Q: The target is a hemerythrin domain-containing protein from Nonomuraea spiralis.

Target sequence: MRDLRTHCLTFCSALTTHHTGEDDTAFPVLAAEFPDLRPVLEELRRDHVQVAALMRSLETLLSDDSPPDRDVRTELDTLSALLESHFTYEEKRIATALDSLPPSTWTTPTFLNP

Starting minibinder: MSAYARELMRRIVRRYPPEYRDAARRVIDDAVREARERGDGPEPAAVVRGYLRLPRVLWRDYVLEPFRERYDPRARR

Predicted complex (target, then binder):
């Protein structure tokens, strides 16, 4: 089984890819169509920066040779709370808006070529 | 599933590490199934909603669960 640090690094890579797709493709499409969402999208972009910073902090705390100490546990709890809050807010504010995008959105290459 | 939705799902899933791809497909498939059952918007929108849910599921399954399994602080001796 891969160690916990390797799991964390793999997730960090996947999360970076995920947030890049949001920042570069999904959020611009929503911002163009729903100007009232622009402040929400900016807040979500700022969250992406904070999450990335916490992921890097967690990676530096993880060790190959000892059980995680209290600092690792605290950081996991903090990051879990931030991720849950971030994804819950994102789903609440923008998932319904996706359903309201014009059908022509889904005839263009925009989402296919981020 | 529509052609656009299938291609979008394929492009999303391939951007993930190989070990995440089966889970990514399941999450997106579930989101599309939910949308169909509720009569919610077009299939590509449901694919993007599944995409939005992915990090939550991946964090739980590939970071938290392995941590708890190996280093559960509540498994005191």
């Amino acid at each position: 089984m891969r160690d916990l640090r390797t799991h964390c690094l793999t997730f960090c890579s996947a999360l970076t890819t995920h947030h890049t797709g949001e920042d570069d493709t999904a959020f611009p499409v929503l911002a163009a169509e729903f100007p009232d969402l622009r402040p929400v999208l900016e807040e979500l972009r700022r969250d992406h920066v904070q999450v990335a910073a916490l992921m890097r902090s967690l990676e530096t705390l993880l060790s190959d040779d000892s059980p995680p100490d209290r600092d690792v546990r605290t950081e996991l709890d903090t990051l879990s709370a931030l991720l849950e809050s971030h994804f819950t807010y994102e789903e609440k504010r923008i998932a319904t808006a996706l359903d309201s995008l014009p059908p022509s959105t889904w005839t263009t290459p925009t989402f296919l070529n981020p | 599933m529509s052609a656009y939705a299938r291609e979008l799902m394929r492009r999303i899933v391939r951007r993930y590490p190989p070990e995440y791809r089966d889970a990514a497909r399941r999450v997106i498939d579930d989101a599309v199934r939910e949308a169909r059952e509720r009569g919610d918007g077009p299939e590509p929108a449901a694919v993007v909603r599944g995409y939005l849910r992915l990090p939550r599921v991946l964090w739980r399954d590939y970071v938290l669960e392995p941590f708890r399994e190996r280093y559960d602080p509540r498994a005191r001796r």

A: All structures and binding changes here come from computed predictions, not measurements.

Q: Tell me whether P66N with P73D affects how the binder binds the target.

A: It doesn't appear to in the prediction, so the start remains the working design. Asn66 keeps the proline's contact with target His7 and adds a hydrogen bond, without evident benefit. Binder position 73, in a loop, makes no lasting contact either way.

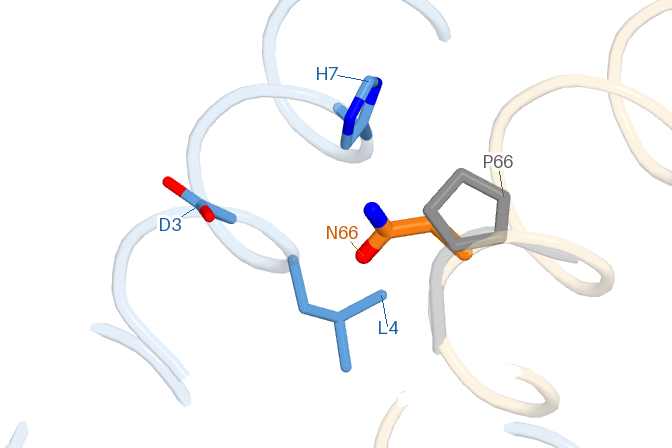
P66N near target Asp3, Leu4 and His7, with the old side chain gray, the new one orange and target residues blue. Only one of the repeated predictions is pictured each time, with dashes for its possible hydrogen bonds; the text follows the consensus of the predictions, so the two can differ.

Q: If the Y16P, R53Q mutant were made, would it lose its grip?

A: Yes, its grip is predicted to loosen, so it is dropped. The binder's loop residue Tyr16 lies against target Ala14 and hydrogen-bonds to His18, and proline does neither. Gln53 still touches target Glu91 but lacks arginine's charge for a salt bridge. The binder also shifts position, and either mutation could be responsible.

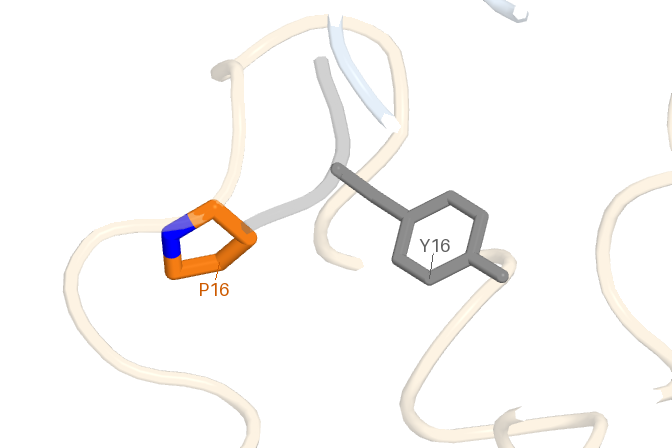
Y16P, with the old binder overlaid on the new pose and no target residue near enough to draw.

Q: Do R15V, R49L, L58N and F67Y together give a gain of affinity?

A: No, predicted affinity falls sharply, and none is kept. The original binder has Arg15 on target Thr17, Arg49 paired with Asp99, Leu58 on Phe11, and Phe67 against Leu4, Pro68 and Leu76. The mutant cannot be placed reliably, so its contacts are unknown. Putting polar asparagine against a phenyl ring is one plausible cost.

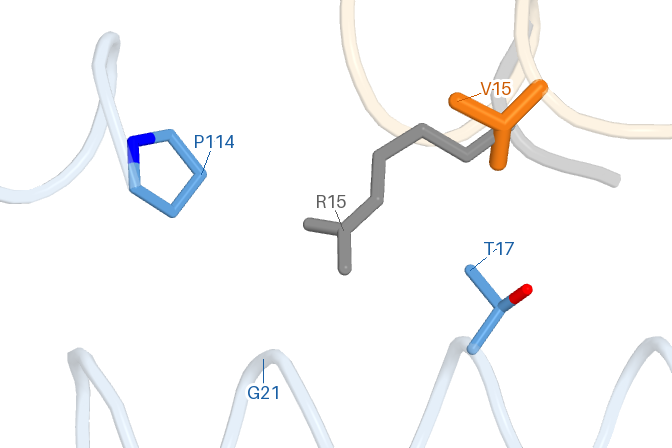
R15V overlaid on the earlier pose, near target Thr17, Gly21 and Pro114.

Q: What is the expected effect of P42L, R53K, R56K and P73K on binding?

A: Essentially none is expected, so the working design stands. Leu42 keeps target Trp106 and adds Pro103, while Lys73 stays off the interface. On the binder's third helix, Lys53 only grazes target Glu91. Lys56 retains Glu84 and Phe87 but loses Glu91 and Thr88. The arginines' fuller polar network therefore seems dispensable here.

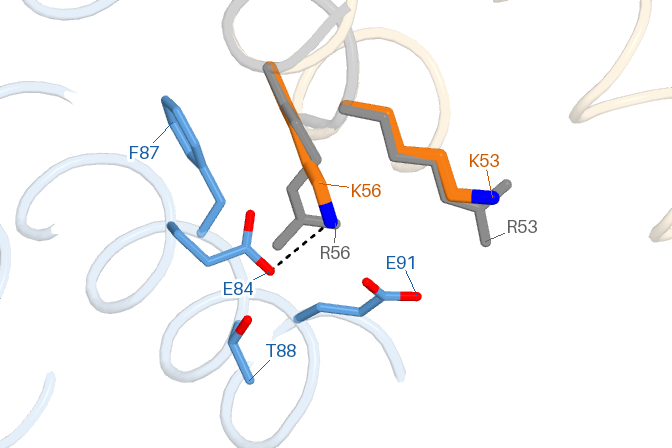
R56K and R53K beside target Glu84, Phe87, Thr88 and Glu91.

Q: Rate L8V, R11D, R56G and V63L together as positive, negative or null for affinity.

A: Negative, by the prediction, and the mutant is discarded. On the binder's first helix, the shorter Val8 loses target Leu112 and scarcely reaches Phe111, while Asp11 loses arginine's hydrogen bonds to Leu112 and Asn113. Gly56 gives up the salt bridges to target Glu84 and Glu91 and may destabilize its helix. Leu63 adds target His7 and Cys8 to its Phe11 contact, but the losses apparently dominate.

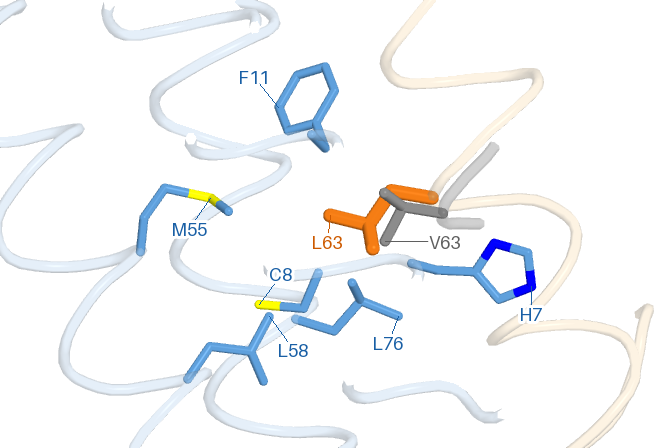
V63L among target His7, Cys8, Phe11 and Leu76.

Q: Does R15T with F67Y affect how the binder binds?

A: It seems to: predicted binding improves, and this becomes the working design. Thr15 still touches target Thr17, without arginine's hydrogen bond to its backbone. Tyr67 occupies the same hydrophobic patch as phenylalanine, on target Leu4, Pro68 and Leu76. Binder Tyr71 gains a hydrogen bond to the backbone of target Met1, but these small changes don't clearly explain the improvement.

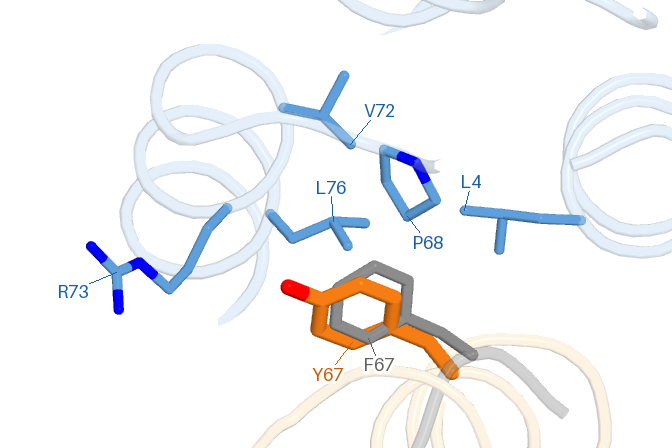
F67Y beside target Leu4, Pro68, Val72, Arg73 and Leu76.

Q: Would a mutant with T15R, A45R, V63I and Y71F lose its grip?

A: Yes, the modelled grip loosens, so it is set aside. Arg15 hydrogen-bonds to target Thr17, Arg45 adds a salt bridge to Asp99, and Ile63 adds Cys8. Phe71, lacking a hydroxyl, loses the bond to target Met1 and moves from Pro68 to Val72. The binder's first helix also loses several contacts with target Leu112, which may outweigh the additions.

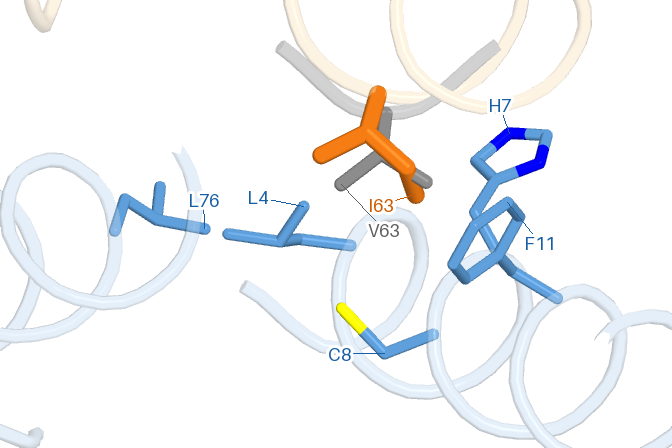
V63I near target Leu4, His7, Cys8, Phe11 and Leu76.

Q: Is Y51W with Y62F a gain-of-affinity pair?

A: Yes, predicted affinity improves, and both are carried forward. On the binder's third helix, Tyr51 touches and hydrogen-bonds to target His18. The larger tryptophan also does both, and spreads over Gly21, Glu22, Ala26 and Pro114. Binder position 62 only brushes target His7 with either ring. Tryptophan's broader coverage is the likelier cause, though it isn't tested alone.

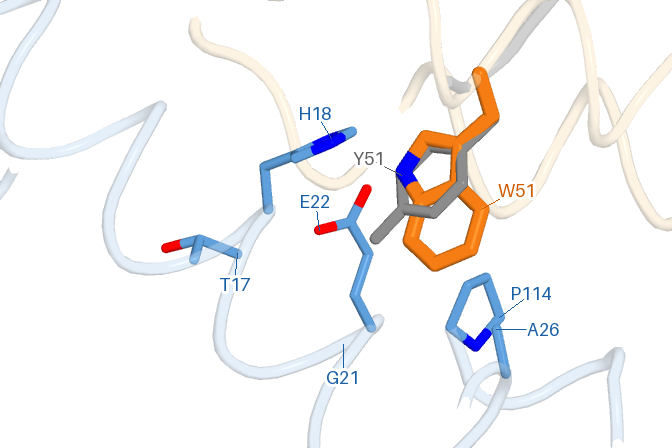
Y51W against target His18, Gly21, Glu22, Ala26 and Pro114.

Q: What should M9K, V48L, L54I and Y71R do to binding?

A: They are expected to enhance it, and all four enter the working design. Leu48 meets the same hydrophobic cluster as valine, target Leu98, Trp106 and Phe111, perhaps filling it more fully. Arg71 trades a contact with target Pro68 for a salt bridge to Asp69. Binder positions 9 and 54 have no consistent target contact before or after. The credit can't be divided.

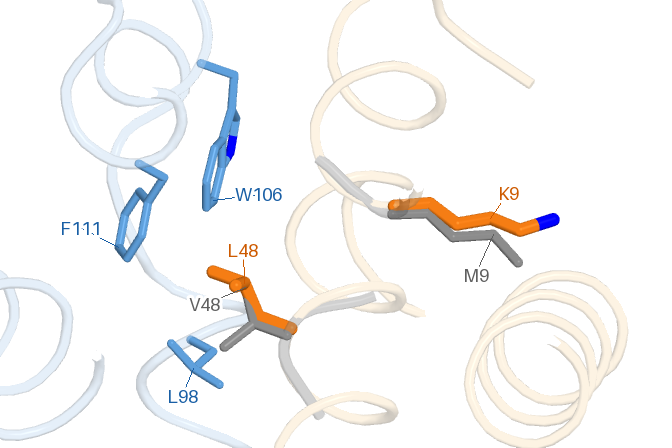
V48L and M9K, with target Leu98, Trp106 and Phe111.

Q: How does R49L with W59F rate for affinity?

A: Null, most likely, going by the prediction, so neither is adopted. Leu49 gives up target Ala95 and the Asp99 salt bridge, touching Glu91 instead. Phe59 loses tryptophan's hydrogen bond to target Ser80 and its reach to Leu76, but keeps Phe11, Leu79 and Leu83. An aromatic ring in this hydrophobic site may matter more than the hydrogen bond.

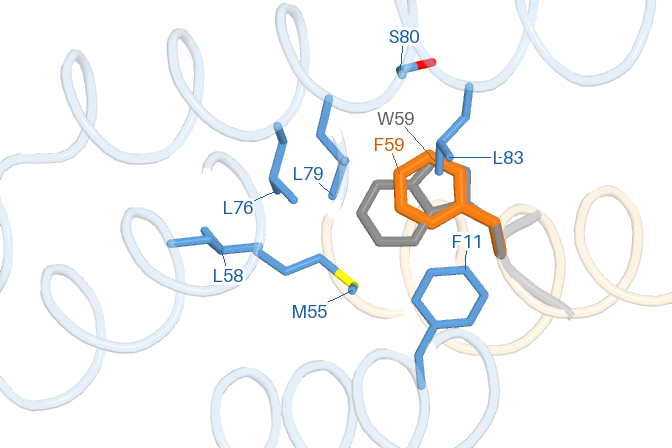
W59F among target Phe11, Leu79, Ser80 and Leu83.

Q: Tell me whether Y16F with L52I affects binding.

A: The prediction shows no real change, and the working design stays. Phe16 remains on target Ala14 without the hydrogen bond to His18, suggesting that tyrosine's hydroxyl is optional. Ile52 keeps target Glu90 and exchanges Ile94 and Leu98 for Glu22, at no apparent net cost.

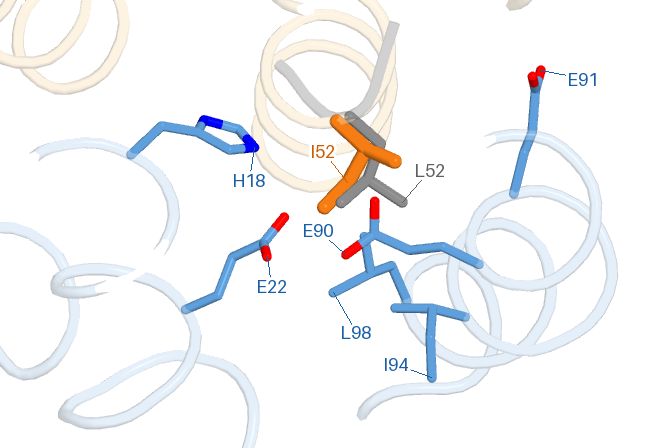
L52I near target Glu22, Glu90, Ile94 and Leu98.

Q: If Y4F, L48V, R49L and W59F were combined, would the binder lose its grip?

A: No, its predicted grip stays about the same, and none is retained. Phe4 loses a hydrogen bond to the backbone of target Thr108 but still lies on Trp106 and Leu112. Leu49 and Phe59 behave as before. Val48 touches the same three target residues as leucine, casting doubt on V48L as the source of the earlier improvement.

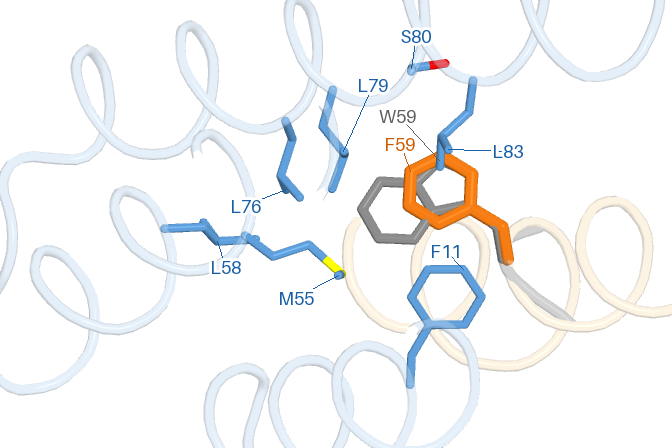
W59F beside target Phe11, Leu76, Leu79, Ser80 and Leu83.

Q: Does E7S with P17N bring a gain of affinity?

A: No, computed affinity is about unchanged, so the pair is left out. The short Ser7 no longer reaches target Leu112, while Asn17, in the binder's loop, rests on target Thr10, which proline only skims. Binder Tyr4 and Leu8 also leave target Leu112 as binder Ile12 picks it up, so this edge seems to tolerate some rearrangement.

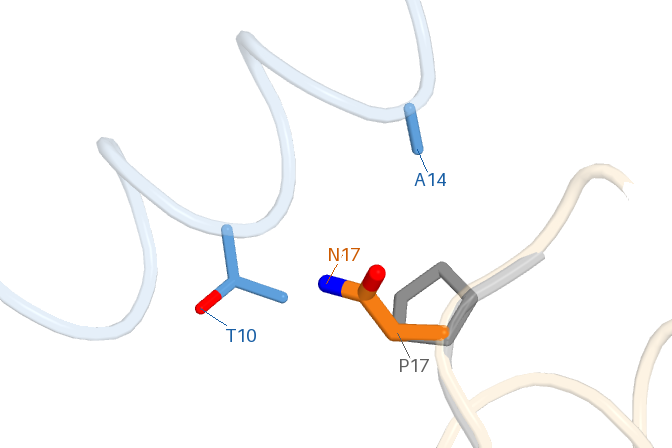
P17N next to target Thr10 and Ala14.

Q: What effect is expected from Y20A with L58M?

A: They are expected to diminish binding and are not kept. Tyr20, on the binder's second helix, covers target Thr10, Phe11 and Ala14 and hydrogen-bonds to the Phe11 backbone. Alanine is too small to do any of this. Met58 preserves leucine's contact with target Phe11, so the missing ring is the likelier cause.

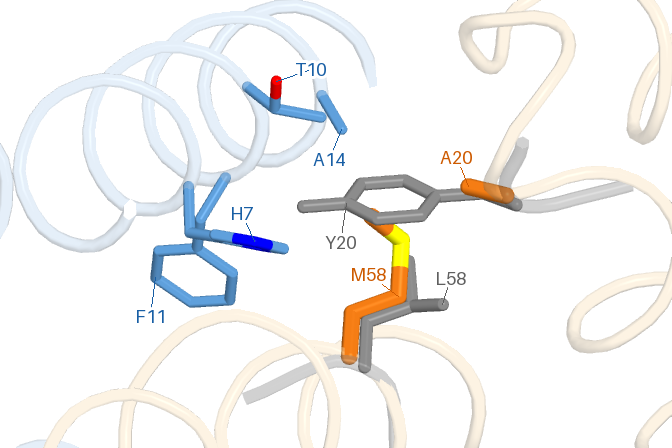
Y20A and L58M near target His7, Thr10, Phe11 and Ala14.

Q: Rate the combination of E7L, Y16D, L48R and L64P for affinity.

A: Strongly negative in the prediction, so the working design is unchanged. Leu7 loses target Leu112, and Asp16 loses Ala14 and His18. Arg48 still touches target Leu98, Trp106 and Phe111, but brings a charge into that hydrophobic cluster. Pro64 touches target Leu4, yet proline lacks the backbone hydrogen needed within the binder's third helix. Several of these could contribute.

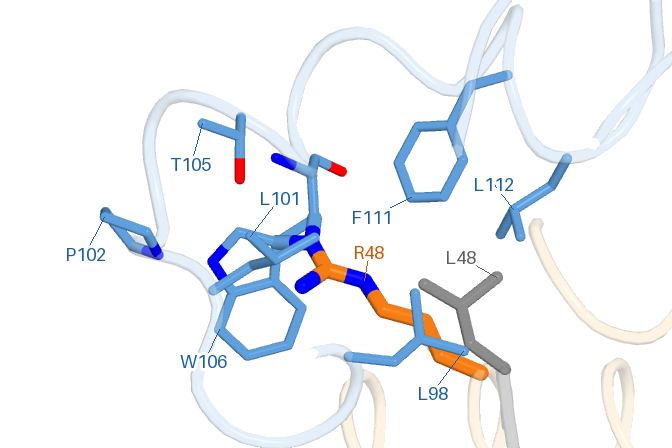
L48R among target Leu98, Trp106, Phe111 and Leu112.

Q: Do L8A, W51M, R53K and R70K together affect binding?

A: They seem to: predicted binding weakens, and the mutant is dropped. Ala8 loses target Phe111 and hardly reaches Leu112. Met51 abandons tryptophan's whole patch from target His18 to Ala26, touching Leu112 instead. Lys53 and Lys70 preserve the salt bridges to target Glu91 and Asp3, which points to the lost bulk at binder positions 8 and 51.

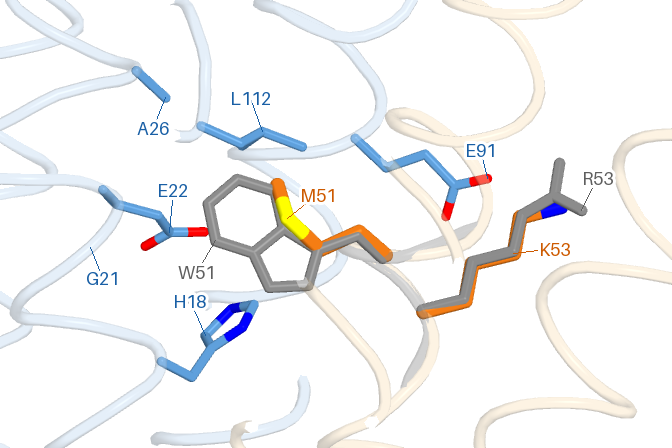
W51M and R53K with target His18, Glu22, Glu91 and Leu112.

Q: Would the Y20K, L48A mutant lose its grip?

A: Yes, its grip is predicted to loosen, so it is not adopted. Lys20 keeps only target Thr10, losing Phe11, Ala14 and the hydrogen bond. Ala48 keeps target Leu98 but falls short of Trp106 and Phe111. Both uncover hydrophobic surface, and both may contribute.

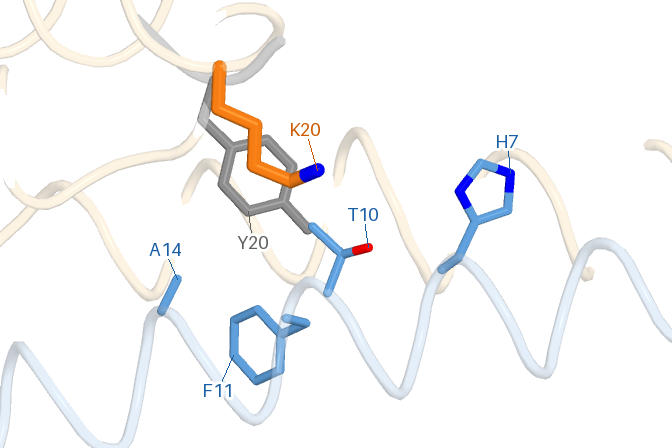
Y20K near target His7, Thr10, Phe11 and Ala14.

Q: Which design is best overall?

A: The working design carrying M9K, R15T, V48L, Y51W, L54I, Y62F, F67Y and Y71R. It is predicted to bind far better than the start, with a confidently modelled interface.

Final sequence: MSAYARELKRRIVRTYPPEYRDAARRVIDDAVREARERGDGPEPAAVLRGWLRIPRVLWRDFVLEPYRERRDPRARR

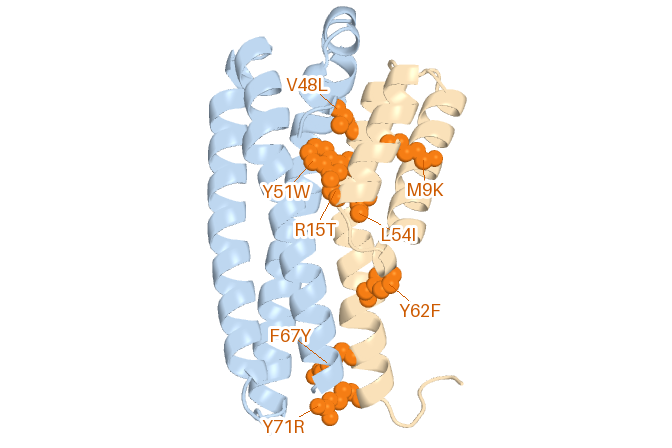
The final complex, with the target pale blue, the binder pale orange and side chains that differ from the start as orange spheres.

Q: What does this target want from a binder?

A: The predictions favor broad hydrophobic and aromatic coverage, mostly from the binder's third helix, though mutations made in groups leave individual roles inferred. They favor tryptophan at binder position 51, over target His18 to Ala26, and leucine or valine at 48, against Leu98, Trp106 and Phe111. Around target Phe11 and Ala14, they favor tyrosine at binder position 20, aromatic rings at 16 and 59, and a nonpolar residue at 58. An aromatic at binder position 4 and leucine at 8 cover the target's C-terminal stretch, while Tyr67 covers target Leu4 and Leu76.

Positive residues at binder positions 53, 56, 70 and 71 suit target Glu91, Glu84, Asp3 and Asp69, although several individual salt bridges and hydrogen bonds appear expendable. The predictions disfavor mutants that shrink binder position 8, remove the rings at 16, 20 or 51, put alanine or a charge at 48, or place proline or glycine within the third helix.